A site that mixes charged and nonpolar side chains poses a chemical problem: a binder must cover the oily surface without stripping water from charges that it leaves unpaired. The target here, a RelE/ParE family toxin of a type II toxin-antitoxin system from Legionellales, presented such a site to a 120-residue nanobody. All structures were computed, and every verdict on binding came from a prediction, not a measurement.

Target sequence: MKIIKTKHFDKWAIKNRVSDESLNIAAKEIAIEIYEANYGGGVIKKRVANKGRGKSGSTRSIVAFKKGKHCFFVFGFEKNAKSDISSNEEKAFKIVAKSLLAYSDVEIDKLIEEGALVGVENE

Starting nanobody: ELQLVESGGGLVQAGGSLTVSCAASGDLDGYLEIGWSRQAPGKERELVAEIILNVKKQYADTVKGRFTISRDNAKNTLYLQMNSLKPEDTAMYYCAASGTYREGNDFEHWGQGTQVTVSG

The two are predicted to dock like this:
């Protein structure tokens, strides 16, 4: 299972001090069905730790995940700035998730090469 | 403060092609939606094409198959390639971006536009 960021999420994660280590932990938890919400269509809300915020879990990630596929971090937000995604945002994330979860490994590698996706280091 | 500057508009004959460009002052990767809208004379502004989360491209039915939205990640530039142009495509074309998903033509940041005129 590869762990992948959209370029949008990568920029957000850097700004919010969300490390690749935290994403690896979150992805492992998602794989065993530990998460905060399931919107359907492979769209999941997951709490992700960030540096300097303690254990309160101040950030949330929207993740595209399906068992037997890869794990895609799509959108991030802080709890104090946004309590949940809107219904319009949920629609948009489902559209994006459908595309991401349908990509072959070759297509994913091409998107990473083009800079539309960013791989997470597996350590 | 994101600033968007369009260029590449002009006069083109029906059946022809044109590419318009949008240079951004800020990092477009940080926006949930980026896209192109247009306003024809006497009509309301309409969404033409957009990219959601730098992954999913969507098009208005009236341009699907003829127009292609793309971007150059290295140059922080958004493009709209317009092929098989029709007189109905005559409009002011606006680059736009939003940090949240908004239905239709509801973006947070707008350029000043570039005129595309299709004759014939």
């Amino acid at each position: 299972m590869k762990i992948i960021k959209t370029k949008h999420f990568d920029k957000w994660a850097i700004k919010n001090r969300v490390s690749d280590e935290s994403l690896n932990i979150a992805a492992k938890e998602i794989a065993i069905e530990i998460y905060e919400a399931n919107y359907g269509g492979g769209v999941i809300k997951k709490r992700v730790a960030n540096k300097g915020r303690g254990k309160s879990g101040s950030t949330r990630s929207i993740v595209a995940f399906k068992k037997g596929k890869h794990c895609f971090f799509v959108f991030g937000f802080e709890k104090n700035a946004k309590s949940d995604i809107s219904s319009n945002e949920e629609k948009a994330f489902k559209i994006v998730a459908k595309s991401l979860l349908a990509y072959s490994d070759v297509e994913i590698d091409k998107l990473i090469e083009e800079g539309a996706l960013v791989g997470v280091e597996n350590e | 403060e994101l600033q968007l500057v369009e260029s590449g508009g002009g006069l083109v004959q029906a059946g022809g092609s044109l590419t318009v460009s949008c240079a951004a002052s800020g990092d477009l990767d940080g926006y949930l939606e980026i896209g192109w809208s247009r306003q024809a004379p006497g009509k309301e502004r309409e969404l033409v094409a957009e990219i959601i989360l730098n992954v999913k491209k969507q098009y208005a039915d009236t341009v699907k198959g003829r127009f292609t939205i793309s971007r150059d990640n290295a140059k922080n530039t958004l493009y709209l390639q317009m092929n098989s142009l029709k007189p109905e495509d005559t409009a002011m074309y606006y680059c736009a971006a939003s940090g949240t998903y908004r239905e239709g033509n509801d973006f947070e940041h707008w350029g000043q536009g570039t005129q595309v005129t299709v004759s014939g």

Residues were numbered sequentially along each chain, without an antibody scheme. In the starting model, the binder's CDR1 loop met target Lys7, Lys11, Phe75 and Phe93, CDR2 lay around Val96, and CDR3 reached the helical stretch from Asn88 to Ala92. Each round altered the reference, the best design so far, and was ranked against it.

## Round 1: Asp29Tyr and Gly30Ile

Asp29Tyr with Gly30Ile probably impaired binding, the prediction indicated. In CDR1, Asp29 had formed a salt bridge with target Lys7 and rested against Lys11, while Gly30 had grazed His8. The variant could not be placed reliably, so lost charge and added bulk were only possible causes.

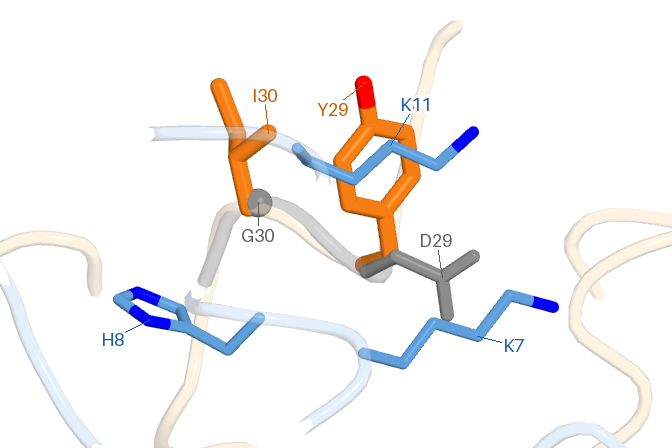
Asp29Tyr and Gly30Ile overlaid on the reference pose near target Lys7, His8 and Lys11, with old side chains gray, new ones orange and target residues blue. Here and below, any dashes link polar atoms that lie close in one sampled model; the text goes by what most predictions agree on, which may be fewer bonds.

## Round 2: Lys56Tyr and Tyr101Pro

Lys56Tyr with Tyr101Pro decreased predicted binding. Lys56 in CDR2 had lain against target Ile95 and Val96, and Tyr101 in CDR3 against Asn88, Glu89 and Ala92. Proline removed the aromatic ring and may have distorted the loop, but no dependable complex emerged to check this.

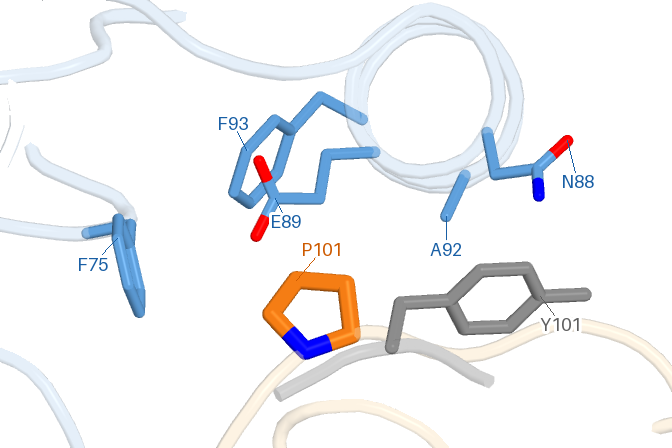
Tyr101Pro near target Asn88, Glu89 and Ala92.

## Round 3: Ile52Phe and Glu103Leu

Ile52Phe with Glu103Leu seemed to hurt modelled binding. Ile52 in CDR2 had touched target Val96, and Glu103 in CDR3 had paired with Lys91. Leucine could not supply that salt bridge, and phenylalanine may have been too large, although the new arrangement remained uncertain.

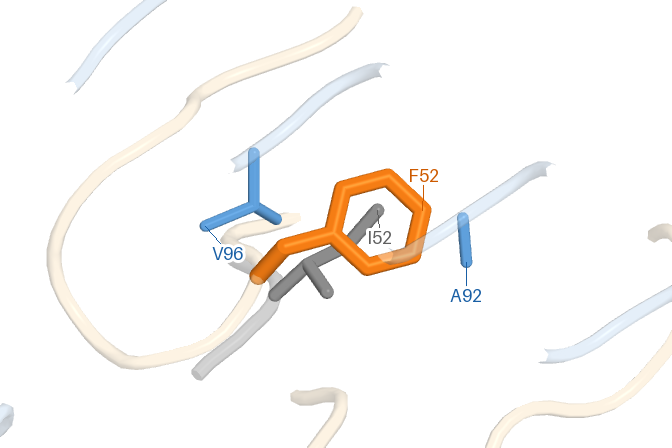
Ile52Phe beside target Ala92 and Val96.

## Round 4: Asp29Thr

The likely effect of Asp29Thr was weaker predicted binding. Threonine's contacts could not be established, but this lone change showed that aspartate was preferred, plausibly because its negative charge complemented target Lys7 and Lys11.

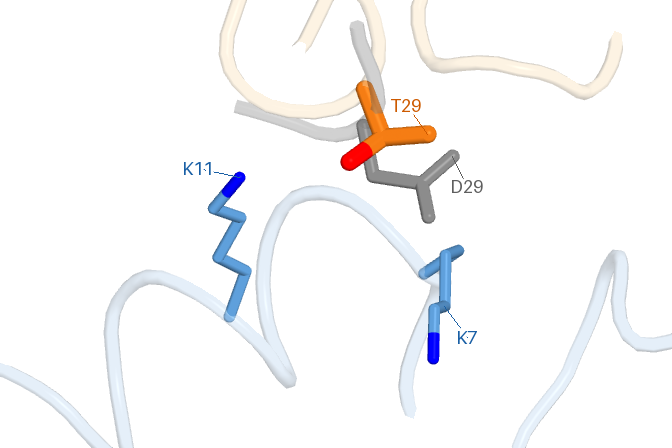
Asp29Thr beside target Lys7 and Lys11.

## Round 5: Leu53Trp and Tyr101Leu

Leu53Trp with Tyr101Leu was computed to be a probable impairment, leaving the starting design as the reference. Leu53 in CDR2 had nestled among target His8, Val74, Phe93 and Val96, where tryptophan may not have fitted. The variant's placement was unresolved, and losing the Tyr101 ring could equally have been responsible.

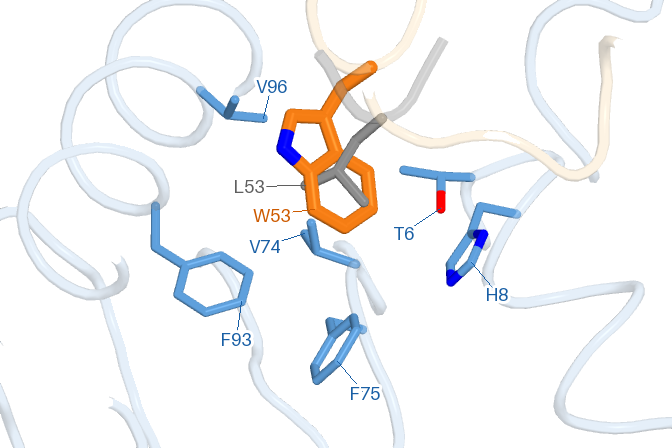
Leu53Trp among target His8, Val74, Phe93 and Val96.

## Round 6: Asn54Ser and Lys56Tyr

Asn54Ser with Lys56Tyr increased predicted binding, and both CDR2 changes entered the reference. Asn54 had only skimmed target Lys7, His8 and Ala116, whereas serine hydrogen-bonded to the His8 backbone. Tyr56 kept lysine's contacts with target Ile95 and Val96 and added Ser99. Nearby, binder Leu53 gained target Phe75, and binder Val55 exchanged Val96 for Ala116. Either the new bond or the broader packing could have helped.

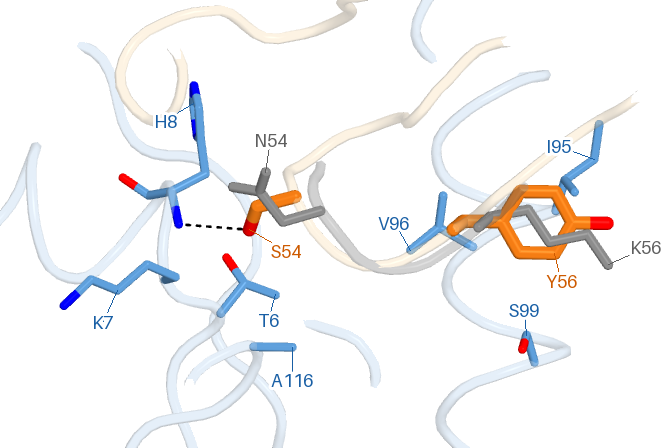
Asn54Ser and Lys56Tyr with target His8, Ile95, Val96 and Ser99.

## Round 7: Tyr31Leu and Tyr101Leu

Tyr31Leu with Tyr101Leu appeared to hurt predicted binding badly, and gave no trustworthy complex. Tyr31 in CDR1 had scarcely met target His8, while Tyr101 had covered Asn88, Glu89 and Ala92. This cast suspicion on position 101, though Tyr31 might have supported its own loop.

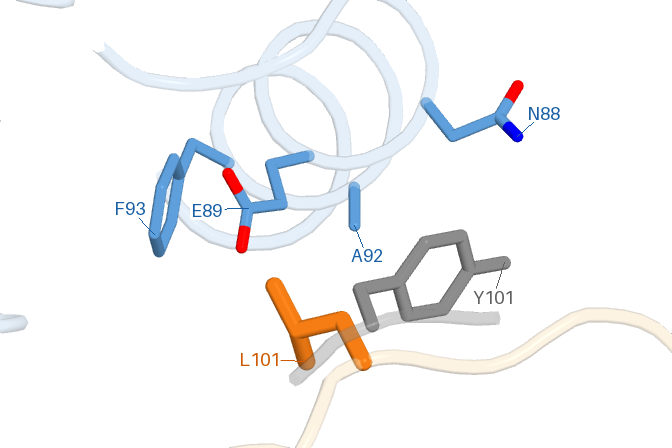
Tyr101Leu facing target Asn88, Glu89 and Ala92.

## Round 8: Asp29Glu and Tyr31Arg

The expected effect of Asp29Glu with Tyr31Arg was much weaker binding. Glutamate preserved the charge beside target Lys7 and Lys11 but lengthened the side chain, and arginine brought a positive charge toward an already basic patch. Poor fit and repulsion were both conjectures, since the bound geometry was unclear.

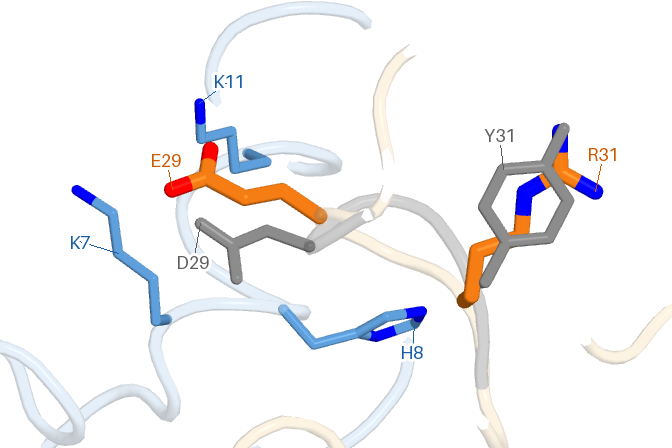
Asp29Glu and Tyr31Arg overlaid on the reference pose near target Lys7, His8 and Lys11.

## Round 9: Tyr101Met

Tyr101Met was a probable setback for predicted binding. Methionine still touched target Glu89 and Ala92 but lost Asn88. Binder Glu103 traded its salt bridge with target Lys91 for a hydrogen bond to Asn88, and binder Leu32 lost target Phe93. A flexible chain apparently substituted poorly for the flat ring against this helix.

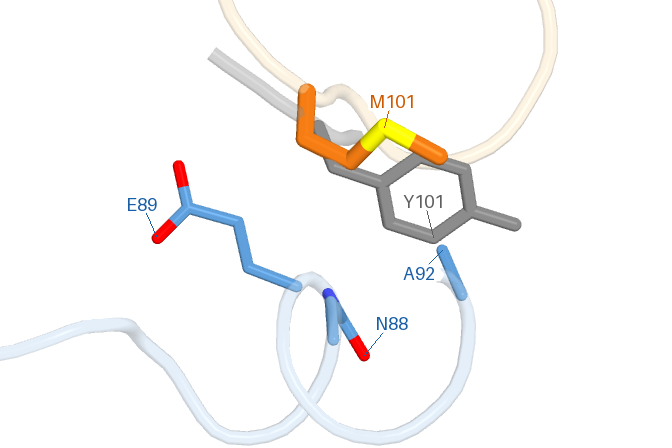
Tyr101Met against target Asn88, Glu89 and Ala92.

## Round 10: Gly30Thr

Gly30Thr brought an increase in computed binding and was carried forward. Glycine had brushed target His8, and threonine touched His8 and Lys11 only lightly, while binder Val55 lost target Ala116. These contacts did not explain the gain; threonine may have made CDR1 less flexible.

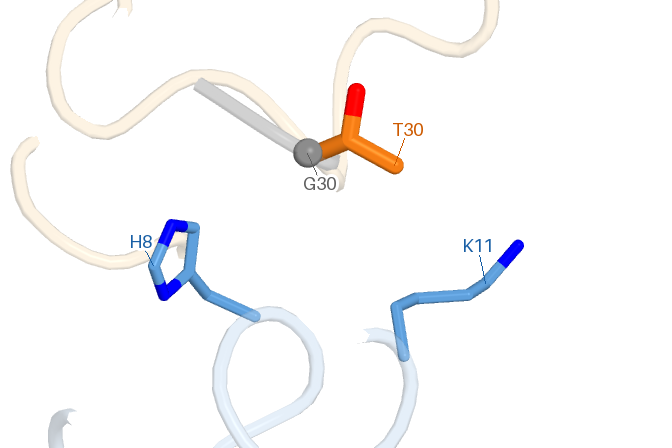
Gly30Thr near target His8 and Lys11.

## Round 11: Leu53Asn and Ser54Ile

Leu53Asn with Ser54Ile seemed to harm predicted binding. Asn53 hydrogen-bonded to target Thr6 and the Val74 backbone but gave up leucine's packing with His8, Phe75 and Phe93. Ile54 lay against target Lys7, His8 and Ala116 without serine's bonds to the Lys7 and His8 backbone. The result suggested that a nonpolar residue suited position 53, a small polar one suited 54, or both.

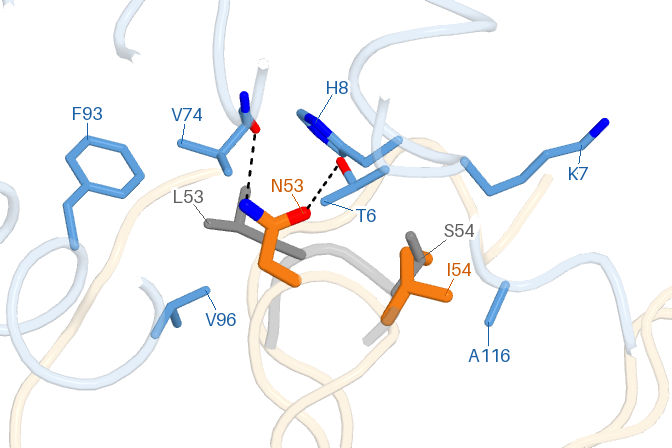
Leu53Asn and Ser54Ile among target Thr6, Lys7, His8, Val74 and Phe93.

## Round 12: Leu32Phe and Tyr56Val

The likely result of Leu32Phe with Tyr56Val was stronger predicted binding, and the pair joined the reference. In CDR1, Leu32 had by then packed only against target Phe75; phenylalanine also reached Glu89, Ala92 and Phe93. Val56 retained target Val96 and Ser99 but released Ile95. Binder Asp29 gained a salt bridge to target Lys11, while binder Leu53 lost Val74 and Val96. Fuller aromatic packing was a plausible cause, although neither change was tested alone.

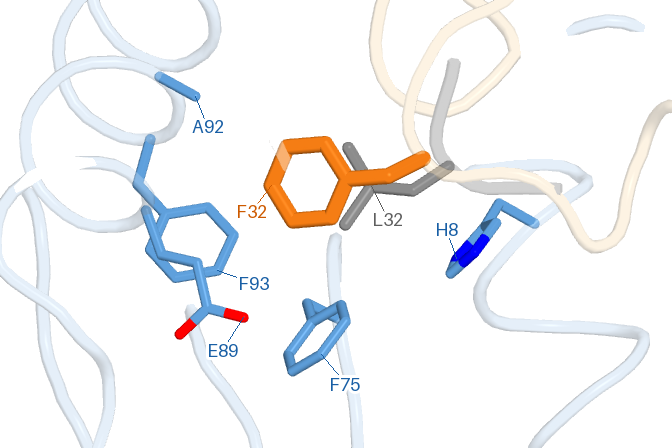
Leu32Phe among target Phe75, Glu89, Ala92 and Phe93.

## Round 13: Ser54Phe and Val55Ala

Ser54Phe with Val55Ala probably impaired binding severely, according to the prediction. Phe54 lost serine's hydrogen bonds and merely grazed target Lys7 and Ala116. Val55 had been seated against target Thr6, Leu100 and Leu117, whereas alanine made only glancing contacts. Extra bulk at one position apparently did not compensate for lost bonding and packing.

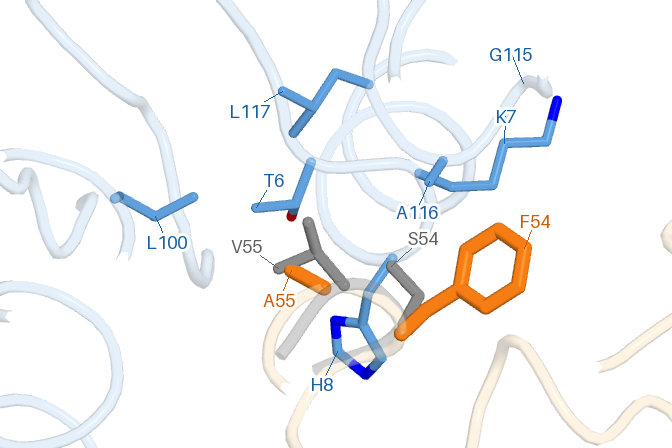
Ser54Phe and Val55Ala near target Thr6, Lys7, His8, Leu100 and Leu117.

## Round 14: Asp27Phe

Asp27Phe produced a decrease in modelled binding. This CDR1 aspartate had packed against target Lys11 and formed a salt bridge with it, whereas phenylalanine hardly reached it. Binder Asp29 also lost its bridge to Lys11, supporting the inference that this lysine favored acidic partners.

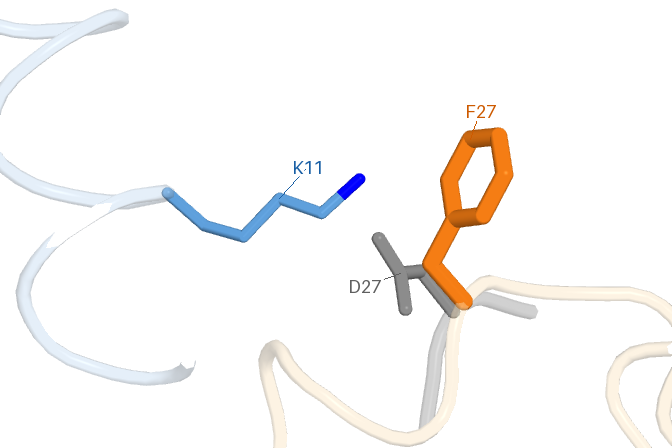
Asp27Phe beside target Lys11.

## Round 15: Thr30Asp and Phe32Tyr

Thr30Asp with Phe32Tyr seemed to damage predicted binding greatly. Thr30 had hydrogen-bonded through its backbone to target His8; Asp30 instead paired with Lys11, which lost its bridge to binder Asp29. Tyr32 kept target Phe75 and Phe93 but lost Glu89 and Ala92. The extra acid may only have competed with its neighbor, and tyrosine's hydroxyl may have been costly to bury.

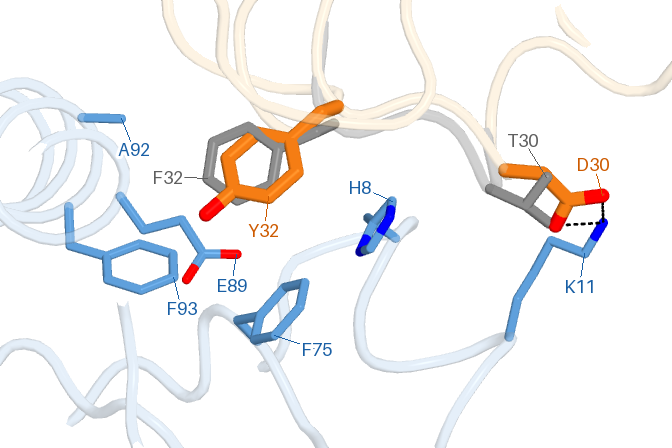
Thr30Asp and Phe32Tyr with target His8, Lys11, Phe75 and Phe93.

## Round 16: Tyr101Asp and Glu103Trp

The expected consequence of Tyr101Asp with Glu103Trp was far weaker binding. Asp101 gave up packing against target Asn88 and Ala92 and lay just within reach of Glu89, a like charge. Trp103 exchanged the Lys91 salt bridge for contact with target Ala92 and Ile95, while binder Phe32 lost target Phe75 and Glu89. The new nonpolar contacts apparently did not repay these losses.

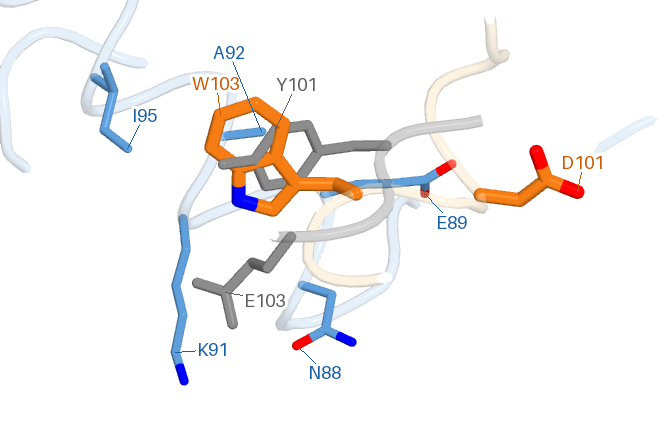
Tyr101Asp and Glu103Trp along target Asn88, Glu89, Lys91, Ala92 and Ile95.

## The resulting design

The best design was the reference established in round 12. It carried Gly30Thr, Leu32Phe, Asn54Ser and Lys56Val, had a confidently modelled interface, and ranked far above the start in predicted binding.

Final nanobody: ELQLVESGGGLVQAGGSLTVSCAASGDLDTYFEIGWSRQAPGKERELVAEIILSVVKQYADTVKGRFTISRDNAKNTLYLQMNSLKPEDTAMYYCAASGTYREGNDFEHWGQGTQVTVSG

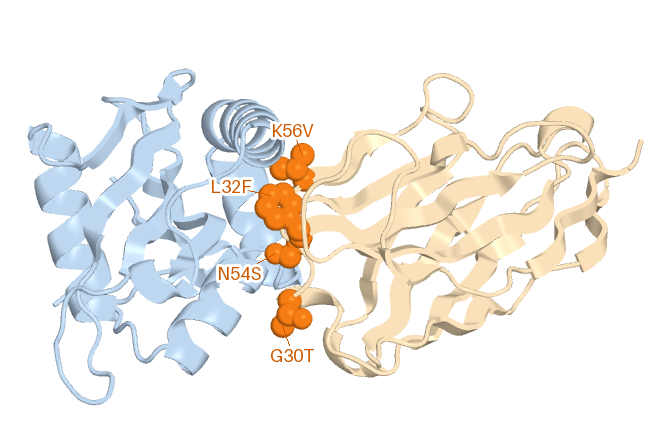
The final complex, with the target pale blue, the binder pale orange and side chains that differ from the start as orange spheres.

The predictions favored a binder that matched each part of this mixed surface. Acidic Asp27 and Asp29 faced target Lys7 and Lys11, and Glu103 paired with Lys91. Among the binder's nonpolar residues, Phe32 covered target Phe75 and Phe93, Leu53 met His8 and Phe93, Ile52 and Val56 met Val96, and Val55 reached Leu100 and Leu117. Small polar Thr30 and Ser54 hydrogen-bonded around target His8, and aromatic Tyr101 lay against Asn88 and Ala92.

Single changes supported aspartate at 27 and 29, threonine at 30 and tyrosine at 101; the other preferences rested on paired changes and were less certain. Within that limit, the predictions favored keeping the acids and Tyr101, and avoiding large aromatics at 52 to 54, a polar residue at 53, a shortened side chain at 55, and an added acid at 30 together with a hydroxyl at 32.